Mutations in a nanobody against DNA polymerase III subunit epsilon

The target was DNA polymerase III subunit epsilon from Alphaproteobacteria.

Target sequence: MRRIALDTETTGLSPLNGHRIVEIGCVELDGNIPTGKEWHTYLNPERDVPEAAESVHGLSNNFLSDKPLFKDMSDELLLFLGNAELVIHNAKFDLGFLNHELKMINKPIIRMEKAIDTVILARKTIPGAAASLDALCKRFNIDLTKREKHGALLDAQLLAEVYLELTGGRQSSFQLAEEEKEKKRKSFKSNNIDLNKNNLEAKLNDQEIKEHEKLISKLKSAIWLK

Starting nanobody (both chains numbered sequentially): QWQLVESGGGLVQAGGSLRLSCTASGFTFRDHNTGWYRQTAGNEREWVAFISTNGSTGYADSVEGRFTISRDNAKNTVYLQMNSLKPEDTAVYYCAALIQGPGESPPKMYWGQGTPVTVSS

The two are predicted to dock like this:
């Protein structure tokens, strides 16, 4: 069962306000175990990077000005993703940005059903605990001192470690086997159909897009303030 | 250094079948995600099918149920079996592989030269 831990950095909180992706980091998993394969790029967002965003990720206008455009990397990204389930912390945020970028270049979107949202998973697994990536890393004693690499790839690597702990690093094999059996059945059918449906949904109505982006803006705003 | 060569394109009547082949040199398909893409004149290249390193496959809606991607590791070849062809399947078909070199470099997309397919009505 192939999965990919994914993280993005952006110029701001909502693509509906003209914000763009500046970095994508991906870590391949076999089940919940890293394979060692990774994919990463910086992107020229074709706009100025606000100081508030730069203070978060450290990526300046000058640094990004000679980086590839999203359209230049989109085929590589989509081939790397394939039909894998995506492991994303606050998945509506990152998929909202990815799908906005894909629609701008007339490519199929990635269905939300392909995403495992680790915020949701953490809240189910550890009710009442703080569910930020930093809080989960601290709870699981995941080493943050190796943050020599900043941004999306390091955070995708940390997310992969958090995902391992959430899905059964220490839980019973019976519960994990039942969840994986259910996800395998859904993932196999969904992955083949989702790629096809993503092509169709790239041409679907604007109202569904607006409702999706409105929800992402609410979720990301709350997370950024914390 | 790395090279992909497509073959098997041609002219076929609607409802017919073709099998495209993509042979690699300089790397093995077993270790790399591979896809088929197509392009009509004046349009951007569109994804058709992929096969991942673990053998998982996926298809665009427009071809699902009609096209089958497969891999023969012994021949270092990826195939696209195209059945029930329609005039709208007329395009140049490209094989692509996402190749990650040793070490920490990100993988890069490598493309073949393309093989033309024409489906007559």

All structures and binding effects described here were computed predictions, not laboratory measurements.

Design 1. With the starting nanobody as the reference, G58S added a small polar side chain in CDR2, where Gly58 had no consistent contact with the target. The predicted effect was negative. The variant could not be placed reliably on the target. Contacts did not explain this, though glycine may allow a backbone shape that serine disfavors.

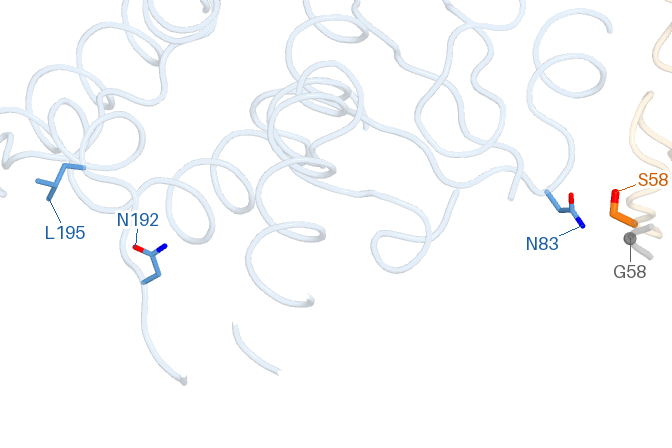
G58S near target Asn83, with the old residue in gray, the new one in orange and target residues in blue. These views use one predicted model apiece and draw its polar contacts as dashes; the description keeps to bonds found in a majority of the models.

Design 2. N33L and G35V made CDR1 more hydrophobic. Asn33 had rested against target Leu79 and hydrogen-bonded to its backbone, while Gly35 only grazed that residue. Together they had a strongly negative predicted effect, and no dependable binding mode emerged. Leucine's side chain cannot supply the hydrogen bond, and valine may have crowded the target helix, so either could have been responsible.

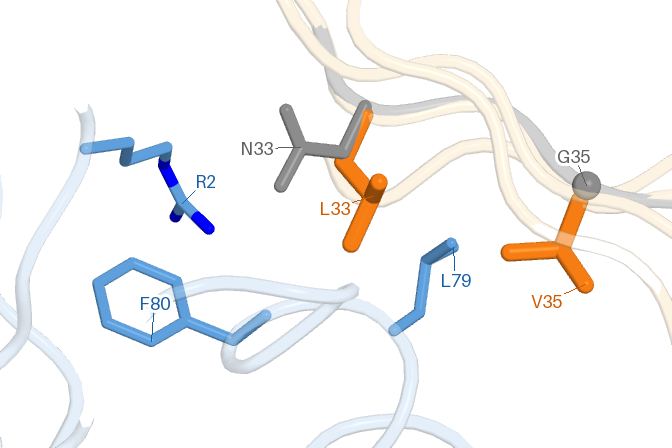
N33L and G35V overlaid on the reference pose, with target Arg2, Leu79 and Phe80.

Design 3. T57L in CDR2 was paired with L98R in CDR3. The backbone of Thr57 had hydrogen-bonded to target Asn83, and Leu98 had nestled against Glu76, Leu79 and Phe80 on the target helix. The predicted effect was sharply negative, leaving the complex poorly defined. A charge facing that largely hydrophobic patch was a plausible cause, although neither mutation was tested alone.

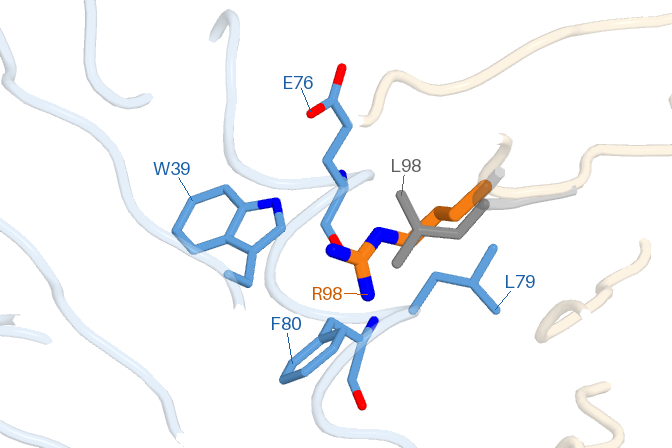
L98R overlaid on the reference pose, with target Trp39, Glu76, Leu79 and Phe80.

Design 4. Y59R put a positive charge in place of a CDR2 tyrosine that made no persistent target contact. The prediction showed a negative effect, with no trustworthy placement of the nanobody. No direct interaction accounted for this; perhaps the aromatic ring supported the nanobody's own structure.

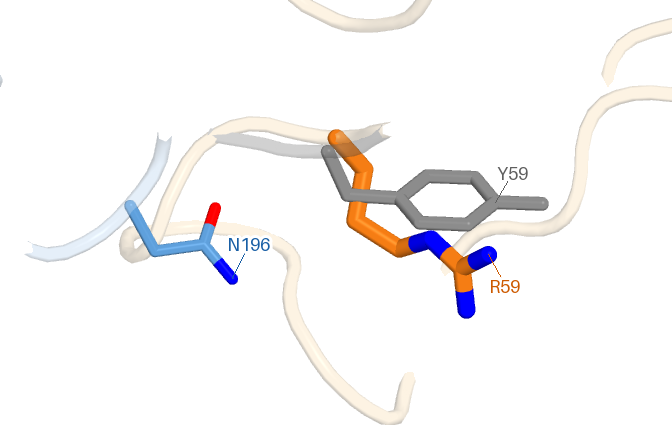
Y59R overlaid on the reference pose, with target Asn196.

Design 5. K108R and M109I altered neighboring CDR3 residues. Lys108 had only brushed target Glu76, while Met109 lay against Asp75, Glu76 and Leu79. The predicted effect was strongly positive, and this design became the reference. In a shifted pose, Arg108 formed a salt bridge with target Glu76, touched Met73 and hydrogen-bonded to the backbone of Asp72. Ile109 kept methionine's contacts and added a hydrogen bond from its backbone to Glu76, while nanobody Pro106 gained contacts with target Trp39, Thr41 and Met73. Arginine's reach and isoleucine's compact shape may both have suited the acidic helix, but their contributions could not be separated.

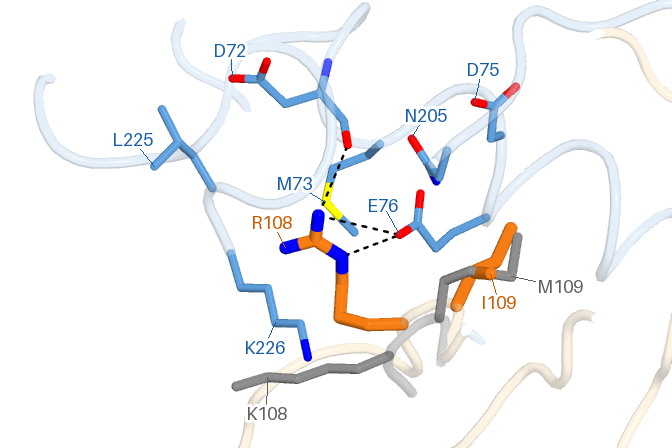
K108R and M109I with the old nanobody overlaid on the new pose, near target Asp72, Met73, Asp75 and Glu76.

Design 6. I109W placed a large aromatic ring where isoleucine had met target Asp75, Glu76 and Leu79. A large negative effect was predicted, and the binding orientation became uncertain. Since both methionine and isoleucine had fitted here, the space probably accepted an aliphatic chain but not a broad, rigid indole.

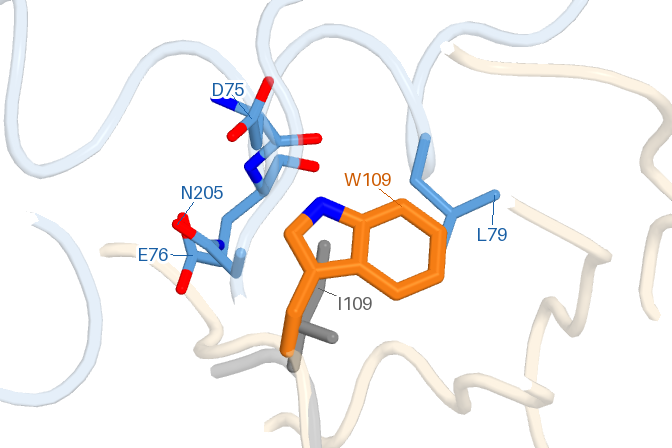
I109W overlaid on the reference pose, with target Asp75, Glu76 and Leu79.

Design 7. G58D was combined with R108K. Gly58 had no regular partner, whereas Arg108 had engaged target Asp72, Met73 and Glu76. The pair's predicted effect was strongly negative, and no reliable complex was obtained. Lysine may have failed to reproduce arginine's interactions, but serine at position 58 had already been unfavorable, so aspartate there could also have contributed.

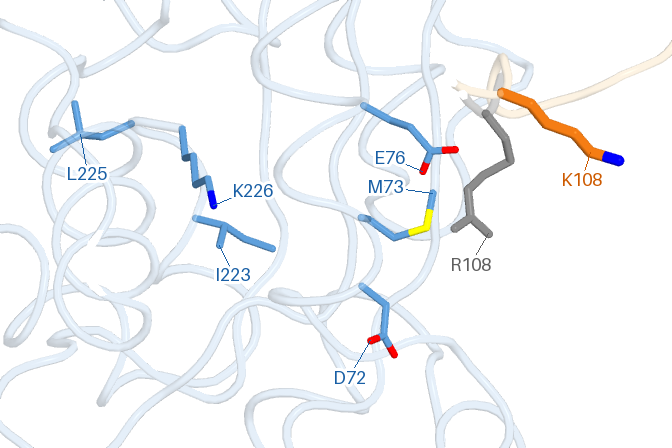
R108K with target Asp72, Met73 and Glu76.

Design 8. S56Y enlarged a CDR2 residue that had hydrogen-bonded to target Asn83. The predicted effect was about neutral, and the reference was kept. Tyr56 reached target Met1, Arg2 and Asp30, hydrogen-bonding to Asp30 and the Met1 backbone. As the pose shifted, nanobody Tyr37 gained contacts with the target helix, but Phe50, Leu98 and Pro106 lost touch with target Asn83, Leu79 and Trp39, respectively. The gains and losses seemed to cancel.

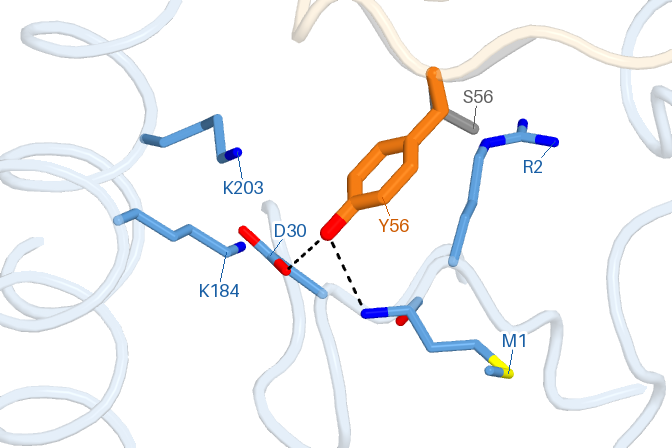
S56Y with the old nanobody overlaid on the new pose, near target Met1, Arg2 and Asp30.

Design 9. F50H exchanged one ring for another in CDR2, where Phe50 had leaned on target loop residues Gly82 and Asn83. Its predicted effect was positive, making this the new reference. The pose adjusted, and His50 retained both contacts while adding a hydrogen bond to the Asn83 backbone. A polar ring likely suited this loop because it could both cover the surface and pair with an exposed backbone group.

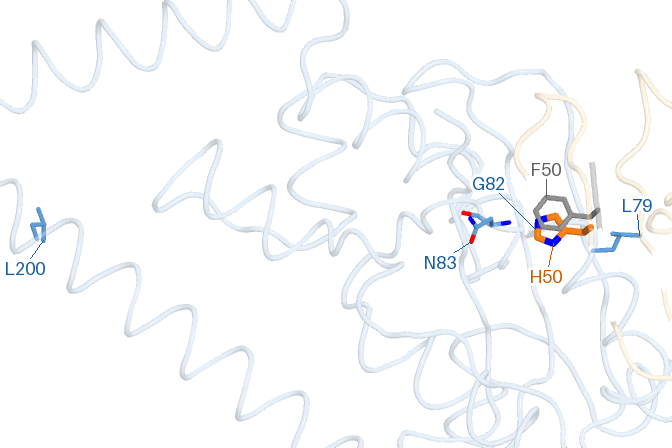
F50H with target Leu79, Gly82 and Asn83.

Design 10. L98M introduced a longer, more flexible side chain where CDR3 Leu98 had contacted target Glu76, Leu79 and Phe80. The predicted effect proved strongly negative. Met98 kept those partners and also reached target Trp39, and nanobody Tyr37 gained a hydrogen bond to the backbone of target Asp75. However, nanobody Asn33 lost its packing against target Leu79 and its hydrogen bonds to the backbones of Leu79 and Phe80. That loss probably outweighed the added contacts.

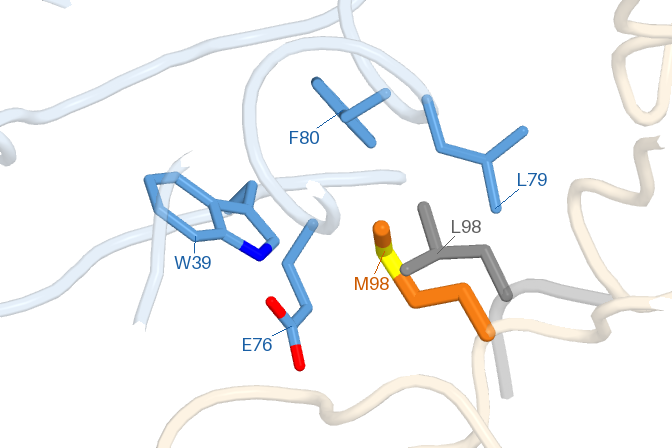
L98M with target Trp39, Glu76, Leu79 and Phe80.

Design 11. P106S replaced a CDR3 proline that had sat against target Trp39, His40, Thr41 and Met73. A positive effect was predicted, and the mutation was carried into the reference. Ser106 hydrogen-bonded to the backbone of target His40. Framework Trp111 gained contact with target Asp75, while nanobody Arg108 lost touch with target Met73. Along this target strand, a well-placed hydrogen bond was apparently worth more than proline's broader packing.

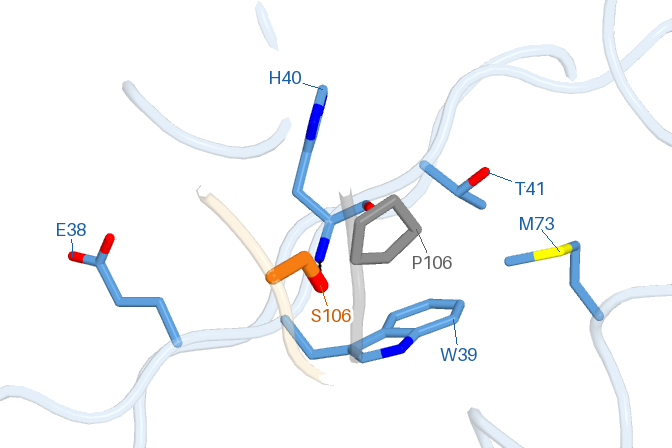
P106S with target Glu38, Trp39, His40, Thr41 and Met73.

Design 12. N54V put a branched hydrophobic residue in CDR2, where Asn54 had rested on target Arg2. The effect in the prediction was large and negative. Val54 made no lasting contact, and although nanobody Ser52 and Ser56 now touched Arg2, Asn33 again lost its hold on target Leu79. Valine may have distorted a turn that suited asparagine, with consequences reaching CDR1.

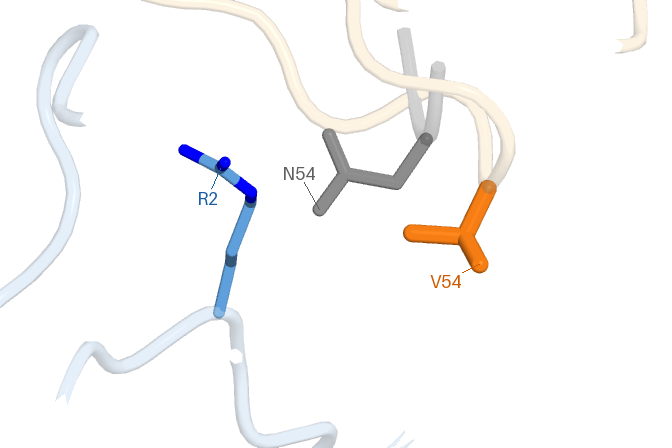
N54V with target Arg2.

Design 13. G35W and N54D changed the CDR1 glycine that skimmed target Leu79 and the CDR2 asparagine beside target Arg2. Their joint predicted effect was strongly negative, with no convincing arrangement of the two proteins. Aspartate might have complemented the arginine, while tryptophan probably lacked room against the helix, but the paired change left the cause unresolved.

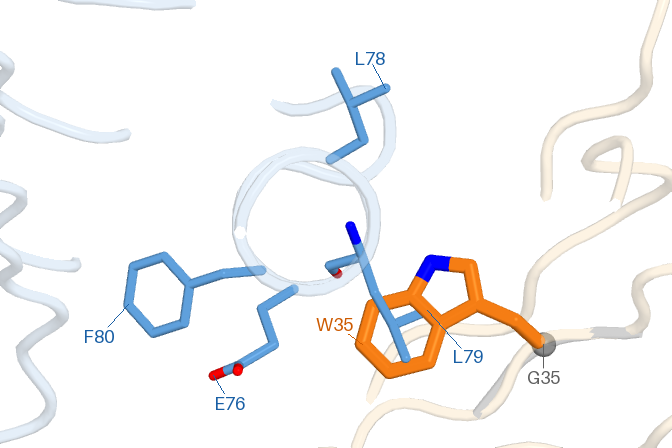
G35W overlaid on the reference pose, with target Glu76, Leu78, Leu79 and Phe80.

Design 14. T57H altered the CDR2 residue whose backbone hydrogen-bonded to target Asn83. The predicted effect was essentially neutral, so threonine stayed in the reference. His57 preserved the bond despite a shift in pose, presumably because a main-chain interaction depended little on which of these side chains was present.

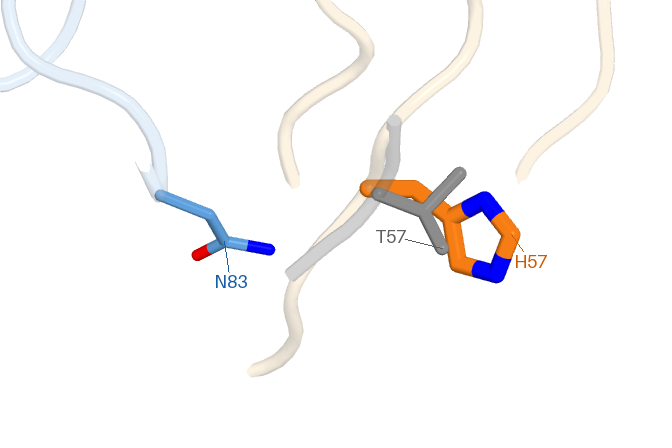
T57H with target Asn83.

Design 15. R108P substituted proline for the CDR3 arginine that lay against target Glu76 and formed a salt bridge with it. This had a strongly negative predicted effect. Pro108 scarcely reached Glu76, and nanobody Trp111 lost contact with target Asp75. A new hydrogen bond from nanobody Gln100 to the backbone of target Glu38 did not compensate. Losing the charge pair was the likely cause, perhaps compounded by proline's restricted backbone.

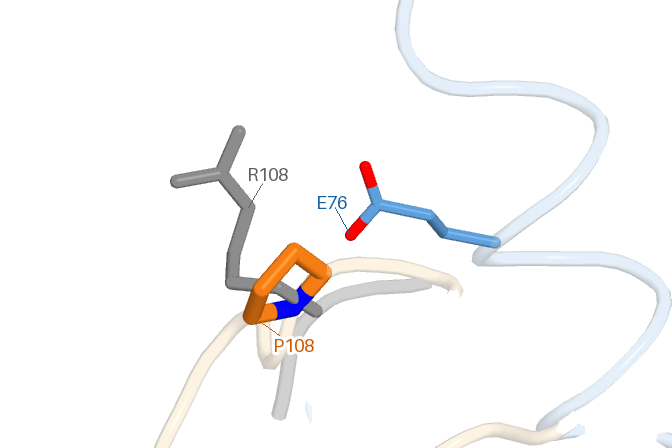
R108P with target Glu76.

The best overall was design 11, which carried F50H, P106S, K108R and M109I. Their combined predicted effect relative to the start was strongly positive, and the interface was modelled with confidence.

Final sequence: QWQLVESGGGLVQAGGSLRLSCTASGFTFRDHNTGWYRQTAGNEREWVAHISTNGSTGYADSVEGRFTISRDNAKNTVYLQMNSLKPEDTAVYYCAALIQGPGESSPRIYWGQGTPVTVSS

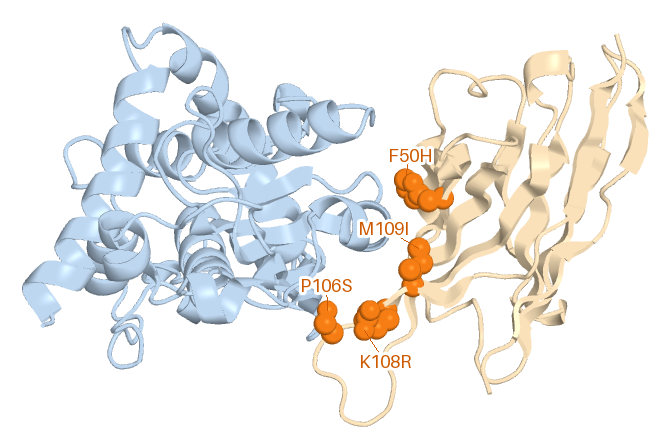
The final complex, with the target in pale blue, the nanobody in pale orange and the side chains from F50H, P106S, K108R and M109I as orange spheres.

The predictions favored a binder that met both the acidic and hydrophobic parts of the target helix. Nanobody Arg108 paired with target Glu76, while the branched aliphatic Leu98 and Ile109 covered Asp75, Glu76, Leu79 and Phe80 between them. The small polar Asn33 bonded to the backbone of target Leu79, and framework Glu44 and Trp111 met target Lys71 and Asp75. Beside the helix, the predictions rewarded polar side chains that reached the target's backbone: His50 at loop residue Asn83, and Ser106 at strand residue His40. Nanobody Pro107 lay on target Trp39, and the backbones of Asp31 and Thr57 bonded to target Lys37 and Asn83.

Positions 56 and 57 tolerated tyrosine and histidine, respectively, without predicted benefit. The predictions disfavored tryptophan at 109, proline at 108, methionine at 98, valine at 54, serine at 58 and arginine at 59, and larger residues at 35 fared poorly in the paired designs that tested them. Extra contacts elsewhere did not make up for losing the Asn33 hydrogen bond or the Arg108 salt bridge.